Nanobody designs against ketosteroid isomerase

The target was ketosteroid isomerase from Pseudomonadota: MGGTSAAELVKALLAAYAAKDRDAAERLISADFHFSSPLDNRIDRETYFTICWPNSKLIEGFEIEHLFADEDKAAVTYVGRSLSGKRFRNTEVFMCRDGQITDVEVYFGWWVPHEVPLGHHVDQR

The starting nanobody, numbered sequentially along its chain, was: QVQLQESGGGLVQAGGSLRLSCAASGSTADIDIVGWYRQAPGKEREQVAGIYLSGYTEYADSVKGRFTISRDNDTVYLQMNSLKPEDTAVYYCAARDAFDYFYDDGFAYWGQGTQVTVSS

The predicted pose of the binder on its target:
Amino acid sequence: MGGTSAAELVKALLAAYAAKDRDAAERLISADFHFSSPLDNRIDRETYFTICWPNSKLIEGFEIEHLFADEDKAAVTYVGRSLSGKRFRNTEVFMCRDGQITDVEVYFGWWVPHEVPLGHHVDQR
Amino acid sequence: QVQLQESGGGLVQAGGSLRLSCAASGSTADIDIVGWYRQAPGKEREQVAGIYLSGYTEYADSVKGRFTISRDNDTVYLQMNSLKPEDTAVYYCAARDAFDYFYDDGFAYWGQGTQVTVSS
């Protein structure tokens, strides 16, 4: 315990982000860390903390909907809430090693509530 | 949502200076990047400078050392020194919402533009 399972590392990083606790995030993230998203192509640790981490100031918190972990990998689907009241559903995939996070991949989902009415389909937006 | 209004453009002789302003209004709480772009006649629009929420700045090679981007509350400035005729263009302010990734190429809001003309 302290068992720093992939699932616990996911929860800890999301909590650090919501608390704006950079020291905690730095302890969780490995020196060879890479971050990917639709906007970021495997940026390194330094770039992540310079460009991405400051956006933690805009986040109120996260509500985990699904969390799956297997050995050193985990995937989390959550609803994030901005301080301005926006809600968004994303999935993030984590790779871990030696009790630290080595990779995060962010997959953007959709707004909450969904912009397409319940039970309906649209071909394009 | 967010409205961006540029000002400060005009006619200036080569070697001169101008200071552009971009005033943001509306729902600005989630803006994480503001940038300046320019488009000369017959050319593609190009990024000139950007400023991040963190204060990190970036510049096109063509303007490094001559242009400085800065931010004061909801206003972003572009100080343009040592202006050259090739800097003549319409300059646009653009802003990105940190959470609005689904709509555009990363910049969802654009101003109307302000003309900068540098005479030789």
């Amino acid at each position: 315990m302290g068992g720093t399972s992939a699932a616990e590392l996911v929860k800890a990083l999301l909590a650090a982000y919501a608390a704006k606790d950079r020291d905690a995030a730095e302890r969780l993230i490995s020196a060879d860390f890479h971050f990917s998203s639709p906007l970021d192509n495997r940026i390194d640790r330094e770039t992540y903390f310079t460009i991405c981490w400051p956006n933690s100031k805009l986040i109120e918190g996260f509500e985990i909907e699904h969390l799956f972990a297997d050995e050193d990998k985990a995937a989390v689907t959550y609803v994030g809430r901005s301080l301005s009241g926006k809600r968004f559903r994303n999935t993030e995939v984590f790779m871990c090693r030696d009790g630290q996070i080595t990779d995060v991949e962010v997959y953007f989902g959709w707004w909450v509530p969904h912009e397409v009415p319940l039970g309906h389909h649209v071909d394009q937006r | 949502q967010v409205q961006l209004q540029e000002s400060g453009g005009g006619l200036v002789q080569a070697g001169g200076s101008l200071r552009l302003s971009c005033a943001a209004s509306g729902s600005t709480a989630d803006i994480d990047i503001v940038g300046w772009y320019r488009q000369a006649p017959g050319k593609e629009r190009e990024q000139v400078a950007g400023i991040y929420l963190s204060g990190y700045t970036e510049y096109a090679d063509s303007v490094k050392g001559r242009f400085t981007i800065s931010r004061d509350n909801d206003t972003v400035y572009l100080q343009m020194n040592s202006l050259k005729p090739e800097d003549t263009a319409v300059y646009y302010c653009a802003a990105r919402d940190a959470f609005d990734y689904f709509y555009d190429d990363g910049f969802a809001y654009w101003g109307q533009g302000t003309q900068v003309t540098v005479s030789s």

Every structure and binding outcome described here was computed rather than measured.

The first design combined Asp30Thr in CDR1 with Phe102Lys in CDR3, and predicted affinity fell far below that of the starting nanobody, which remained the incumbent. Asp30 had formed a salt bridge with target Lys86 and a hydrogen bond with target Ser84, while Phe102 lay against target Phe108. The variant could not be placed reliably, perhaps because it gave up both a complementary charge and an aromatic contact.

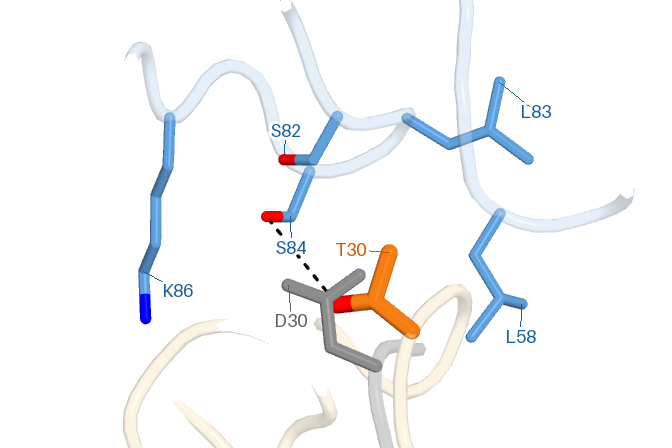
Asp30Thr near target Ser84 and Lys86, with the old side chain gray, the new one orange and target residues blue. Throughout, dashed lines are the polar contacts of just the one model drawn; the discussion ignores those that don't recur across predictions.

Asp97Glu, Phe99Met and Tyr103Trp, all in CDR3, were together predicted to be severely damaging. Asp97 had also paired with target Lys86, and Phe99 had nestled among target Leu58, Ile59, Ser82, Lys86, Phe88 and Trp111. Tyr103 had only grazed the target. No dependable complex emerged, and a longer acid or the loss of the ring at 99 could have disturbed the fit.

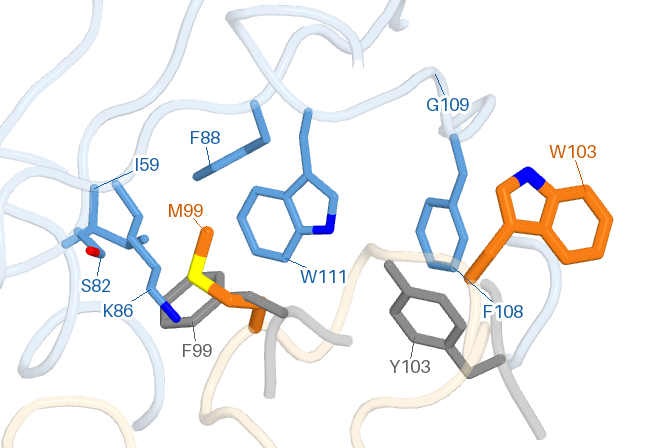
Phe99Met and Tyr103Trp with target Ile59, Phe88, Phe108 and Trp111.

With Asp32Asn in CDR1, Gly55Asp in CDR2 and Tyr101Pro in CDR3, predicted affinity rose, and this design became the incumbent. Asn32 kept the hydrogen bond to target Asn55 and added packing against it, while the binder's Asp55 stayed clear of the target. Position 101 traded target Leu39 and Phe108 for Trp110 and Trp111. The binder's Leu53, Arg96 and Asp100 gained contacts with target Pro54, Leu39 and Trp111, respectively, though Phe99 left target Lys86. Proline may have stiffened the loop usefully, but its contribution was not isolated.

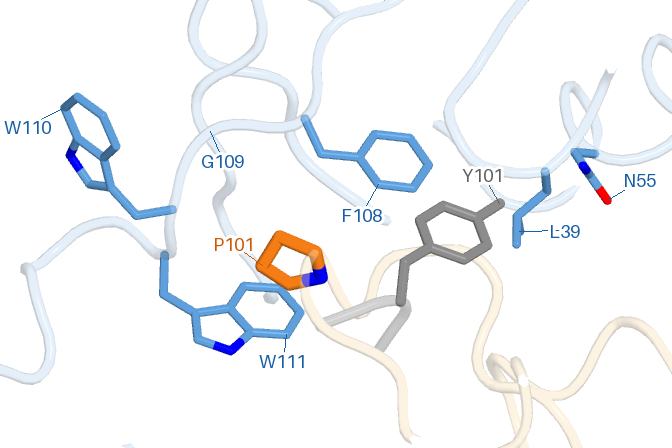
Tyr101Pro with target Leu39, Phe108, Trp110 and Trp111.

Asp30Tyr, Asn32Ala and the CDR2 substitution Tyr52Ser scored far below the incumbent. Together they removed an acid facing target Lys86, an amide bonded to target Asn55 and a ring resting on target Ile51. Any of these losses might explain why the binding mode became uncertain.

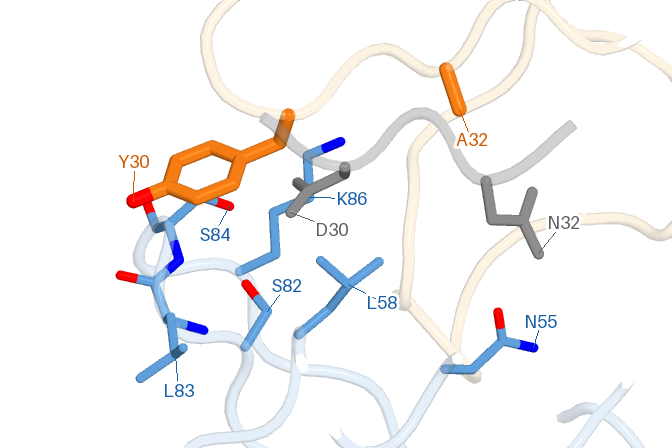
Asp30Tyr and Asn32Ala, laid onto the earlier pose, near target Asn55, Ser84 and Lys86.

Computed binding went down with Ala29Leu in CDR1 and Pro101Asn. Leucine, like alanine before it, only brushed target Leu58, so its extra bulk added no real packing. Asn101 met target Phe108 instead of Trp110 and Trp111, and a flexible polar residue may have suited this aromatic surface less well than proline.

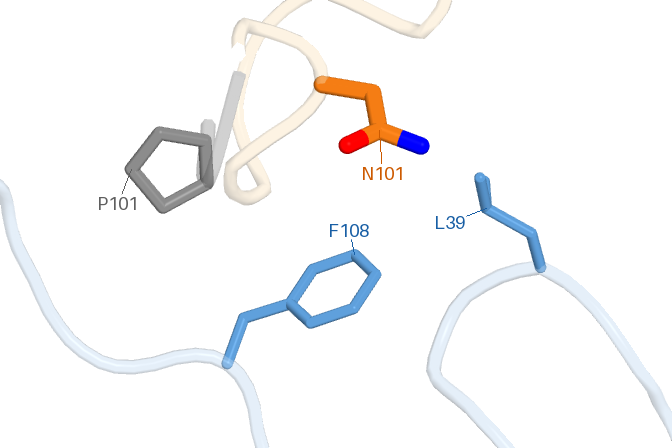
Pro101Asn near target Leu39 and Phe108, with the old binder laid onto the new pose.

Leu53Phe in CDR2, with Arg96Gln and Phe102Ile in CDR3, was predicted to weaken binding greatly. Leu53 had fitted against Pro54 and Leu58 on the target's helical surface, Arg96 against target Leu39, and Phe102, in this incumbent, against target Arg125. A rigid ring at 53 might have crowded the helix, but there was no trustworthy model to confirm it.

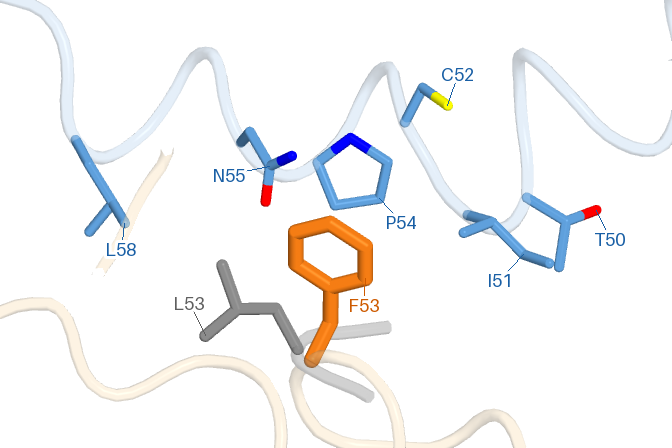
Leu53Phe, laid onto the earlier pose, beside target Pro54 and Leu58.

Predicted affinity fell steeply for Asp30Val with Asp97Trp. Both acids that paired with target Lys86 became hydrophobic residues, and the nanobody no longer docked convincingly. Leaving the lysine without its charged partners was a plausible cause.

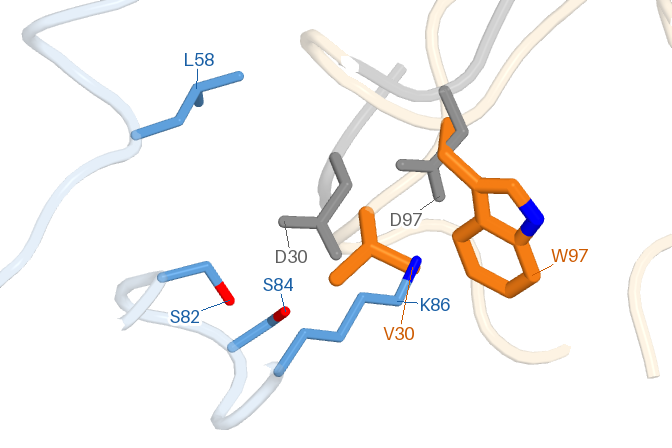
Asp30Val and Asp97Trp, laid onto the earlier pose, near target Ser84 and Lys86.

A design carrying Asp30Glu, Arg96Ser and Tyr103His scored far below the incumbent, without a reliable placement. Glutamate preserved the charge facing target Lys86 but lengthened its reach, while the other substitutions altered residues that had leaned on target Leu39. Keeping an acid at 30 was thus insufficient in this combination.

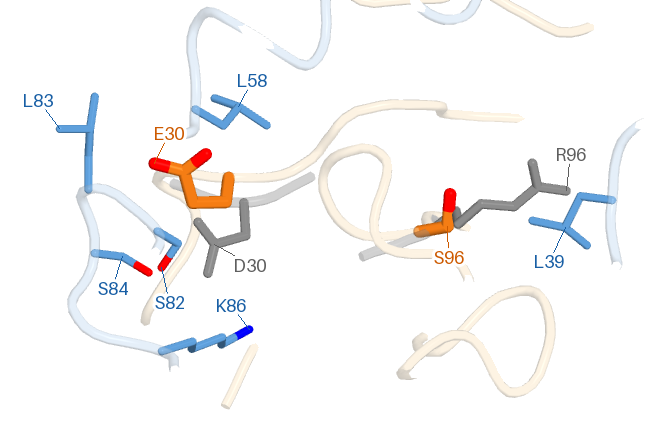
Asp30Glu and Arg96Ser, laid onto the earlier pose, near target Leu39, Ser84 and Lys86.

Asp30Ala, Phe99Trp and Phe102Asn sent computed binding sharply down. Alanine could not reproduce the polar bonds to target Ser84 and Lys86, tryptophan may have been too large for the pocket around target Phe88, and asparagine removed the ring beside target Arg125. The complex was too uncertain to distinguish these explanations.

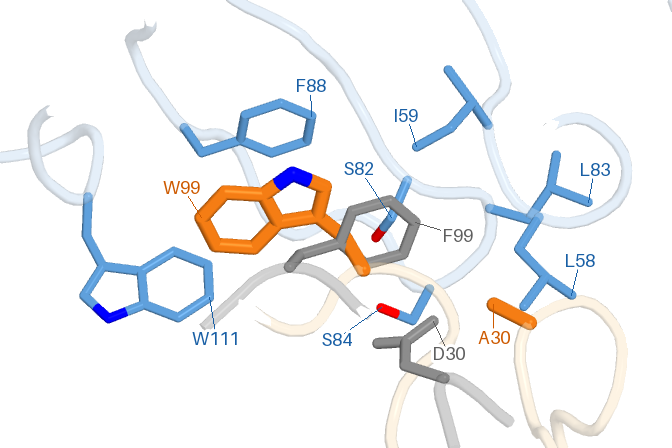
Phe99Trp and Asp30Ala with target Leu58, Ser84, Phe88 and Trp111.

Ser54Tyr in CDR2, paired with Pro101Ser, was predicted to be highly damaging, and no clear binding mode remained. The binder's Ser54 had hydrogen-bonded to the backbone of target Thr50 while touching target Pro54, a close approach that probably favored a small side chain. Serine at 101 also removed proline's constraint on CDR3.

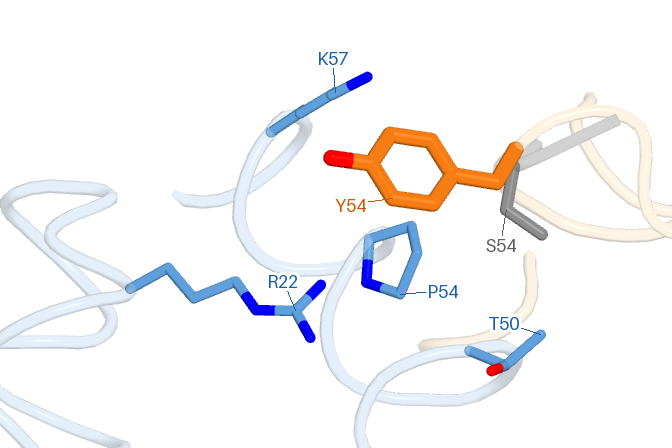
Ser54Tyr, laid onto the earlier pose, near target Thr50, Pro54 and Lys57.

Predicted affinity dropped a long way with Tyr56Lys in CDR2 and Ala98Ile in CDR3. Lys56 still reached target Ile51 but lost the tyrosine's contact with target Thr50. Ile98 packed against target Asn55 and Leu58, where alanine had made little contact. That added packing may have strained the loop, or simply failed to offset the lost ring.

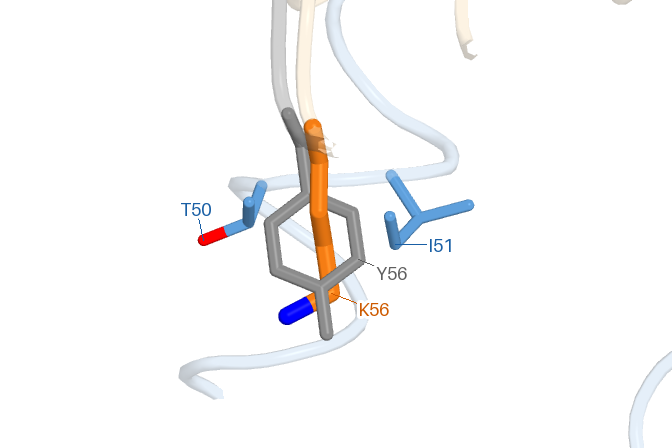
Tyr56Lys beside target Thr50 and Ile51.

Arg96Leu with Pro101Tyr scored far below the incumbent. Arg96 had contacted target Leu39, and Pro101 target Trp110 and Trp111, but the variant's position could not be established. Since tyrosine at 101 had been compatible with the starting complex, suspicion fell on losing Arg96 or on the combination.

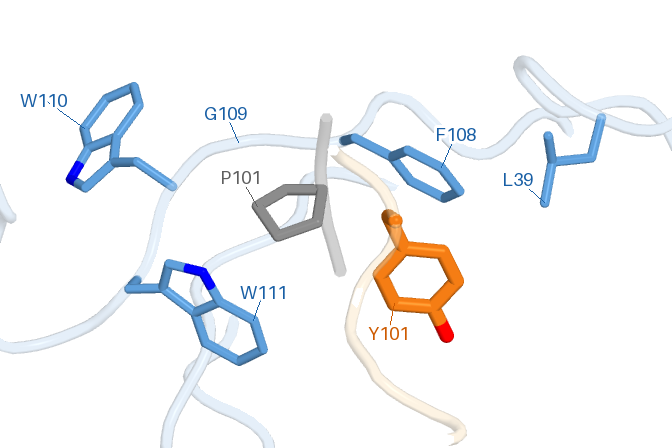
Pro101Tyr with target Leu39, Phe108, Trp110 and Trp111.

Tyr52Phe and Phe99Leu were predicted to weaken binding substantially. Phe52 preserved the contact with target Ile51. Leu99 retained target Ser82, Phe88 and Trp111 but no longer reached Leu58 or Ile59, suggesting an underfilled pocket, although the missing hydroxyl at 52 could also have mattered.

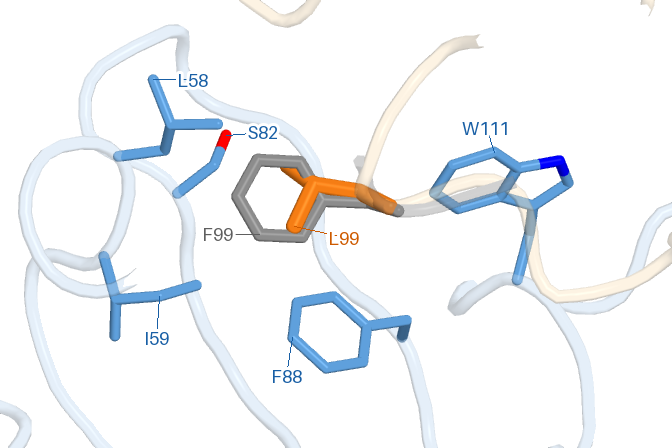
Phe99Leu among target Leu58, Ile59, Phe88 and Trp111.

For Asp100Thr with Tyr103Ser, computed binding went down. Thr100 scarcely met target Trp111, against which aspartate had packed, and Ser103 lost the contact with target Leu39. Phe99 regained target Lys86, but that apparently did not compensate.

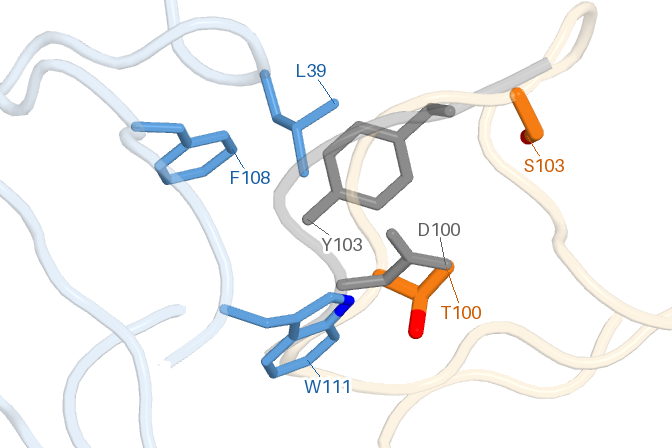
Asp100Thr and Tyr103Ser with target Leu39, Phe108 and Trp111.

Ile33Leu in CDR1 with Tyr103His was predicted to be advantageous, and the pair was carried forward into a new incumbent. Position 33 made no lasting target contact before or after, and His103 gave up the tyrosine's contact with target Leu39. These contacts did not explain the gain, which may have come indirectly through loop shape. In the new model, Phe99 touched target Lys86, Pro101 lay on target Leu39 and Phe108, and Phe102 on target Pro38 and Phe108.

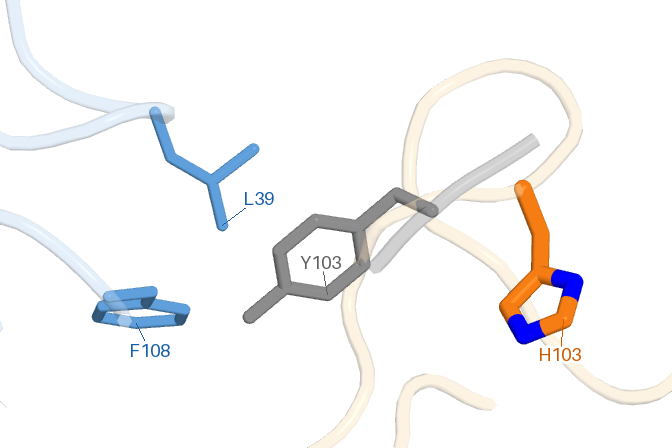
Tyr103His near target Leu39 and Phe108.

Leu53Met with Phe99Met scored below this incumbent. Met53 spread from target Leu58 onto Pro54 and Lys57, and Met99 kept all the phenylalanine's partners, while the binder's Phe102 lost target Pro38. Reaching the same residues was evidently not enough, possibly because flexible methionine filled the pocket less snugly than a flat ring.

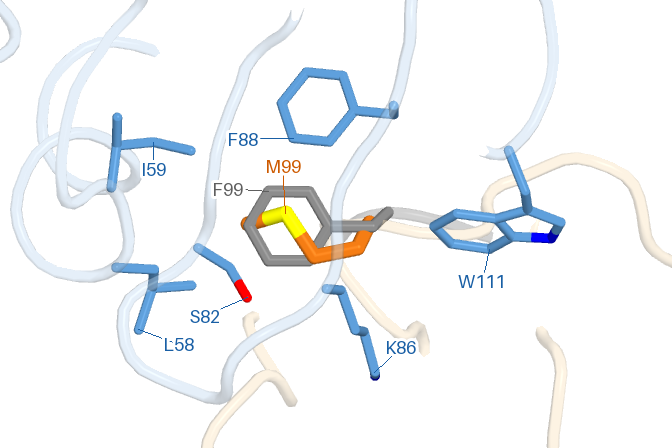
Phe99Met among target Leu58, Ile59, Lys86, Phe88 and Trp111.

Predicted affinity fell with Tyr56Thr and Phe99Leu. Thr56 maintained contact with target Thr50 and Ile51, whereas Leu99 held target Lys86, Phe88 and Trp111 but lost Leu58, Ile59 and Ser82. As before, leucine appeared too short to span the pocket.

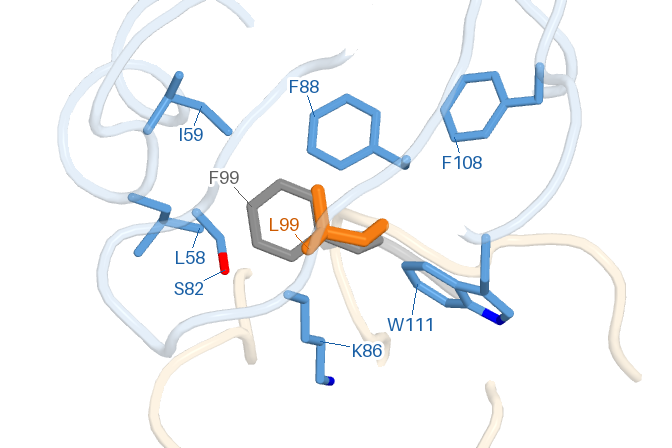
Phe99Leu with target Leu58, Ile59, Ser82, Phe88 and Trp111.

Tyr56Ser with Asp100Pro was predicted to be strongly damaging. Ser56 only skimmed target Thr50 and Ile51. Pro100 met target Phe108 instead of Trp111, Phe99 also lost target Trp111, and Pro101 moved onto that tryptophan from target Leu39 and Phe108. Adjacent prolines seemed to have rearranged CDR3 just as CDR2 lost its broad cover of the helix.

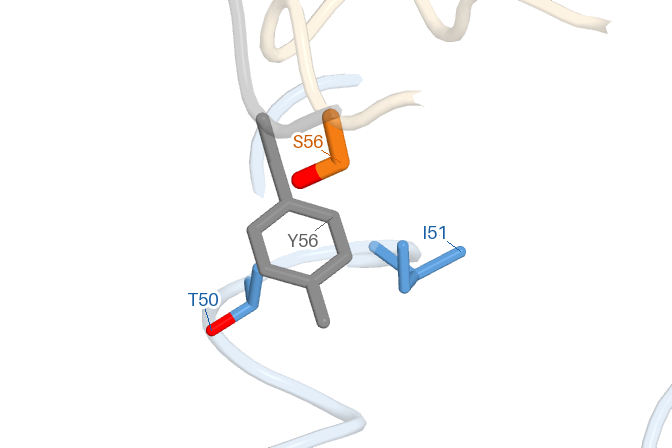
Tyr56Ser beside target Thr50 and Ile51.

The best design overall carried Asp32Asn, Ile33Leu, Gly55Asp, Tyr101Pro and Tyr103His. Its predicted binding was far better than that of the starting nanobody, although its interface was modelled with only moderate confidence.

Its sequence was: QVQLQESGGGLVQAGGSLRLSCAASGSTADINLVGWYRQAPGKEREQVAGIYLSDYTEYADSVKGRFTISRDNDTVYLQMNSLKPEDTAVYYCAARDAFDPFHDDGFAYWGQGTQVTVSS

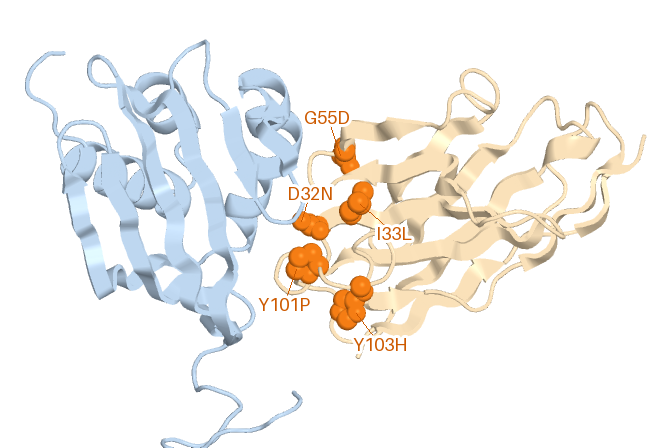
The whole final complex, with the target pale blue, the binder pale orange and side chains that differ from the start as orange spheres.

Because substitutions always came in groups, preferences at single positions remained inferences. The predictions favored phenylalanine at binder position 99, spanning the largely hydrophobic pocket formed by target Leu58, Ile59, Phe88 and Trp111. Designs with leucine, methionine or tryptophan there all scored lower. They also favored aspartates at 30 and 97 to pair with target Lys86, and asparagine at 32 to hydrogen-bond with target Asn55.

Along the target helix from Thr50 to Leu58, the preferred binder residues were tyrosines at 52 and 56, leucine at 53 and a small hydrogen-bonding serine at 54. Against target Pro38, Leu39, Phe108 and Trp111, the predictions favored Arg96, Asp100, Pro101 and an aromatic Phe102, while position 103 needed no direct contact. They argued against removing the acids around target Lys86, resizing Phe99, replacing Tyr56, adding bulk close to the helix, or placing a second proline at 100.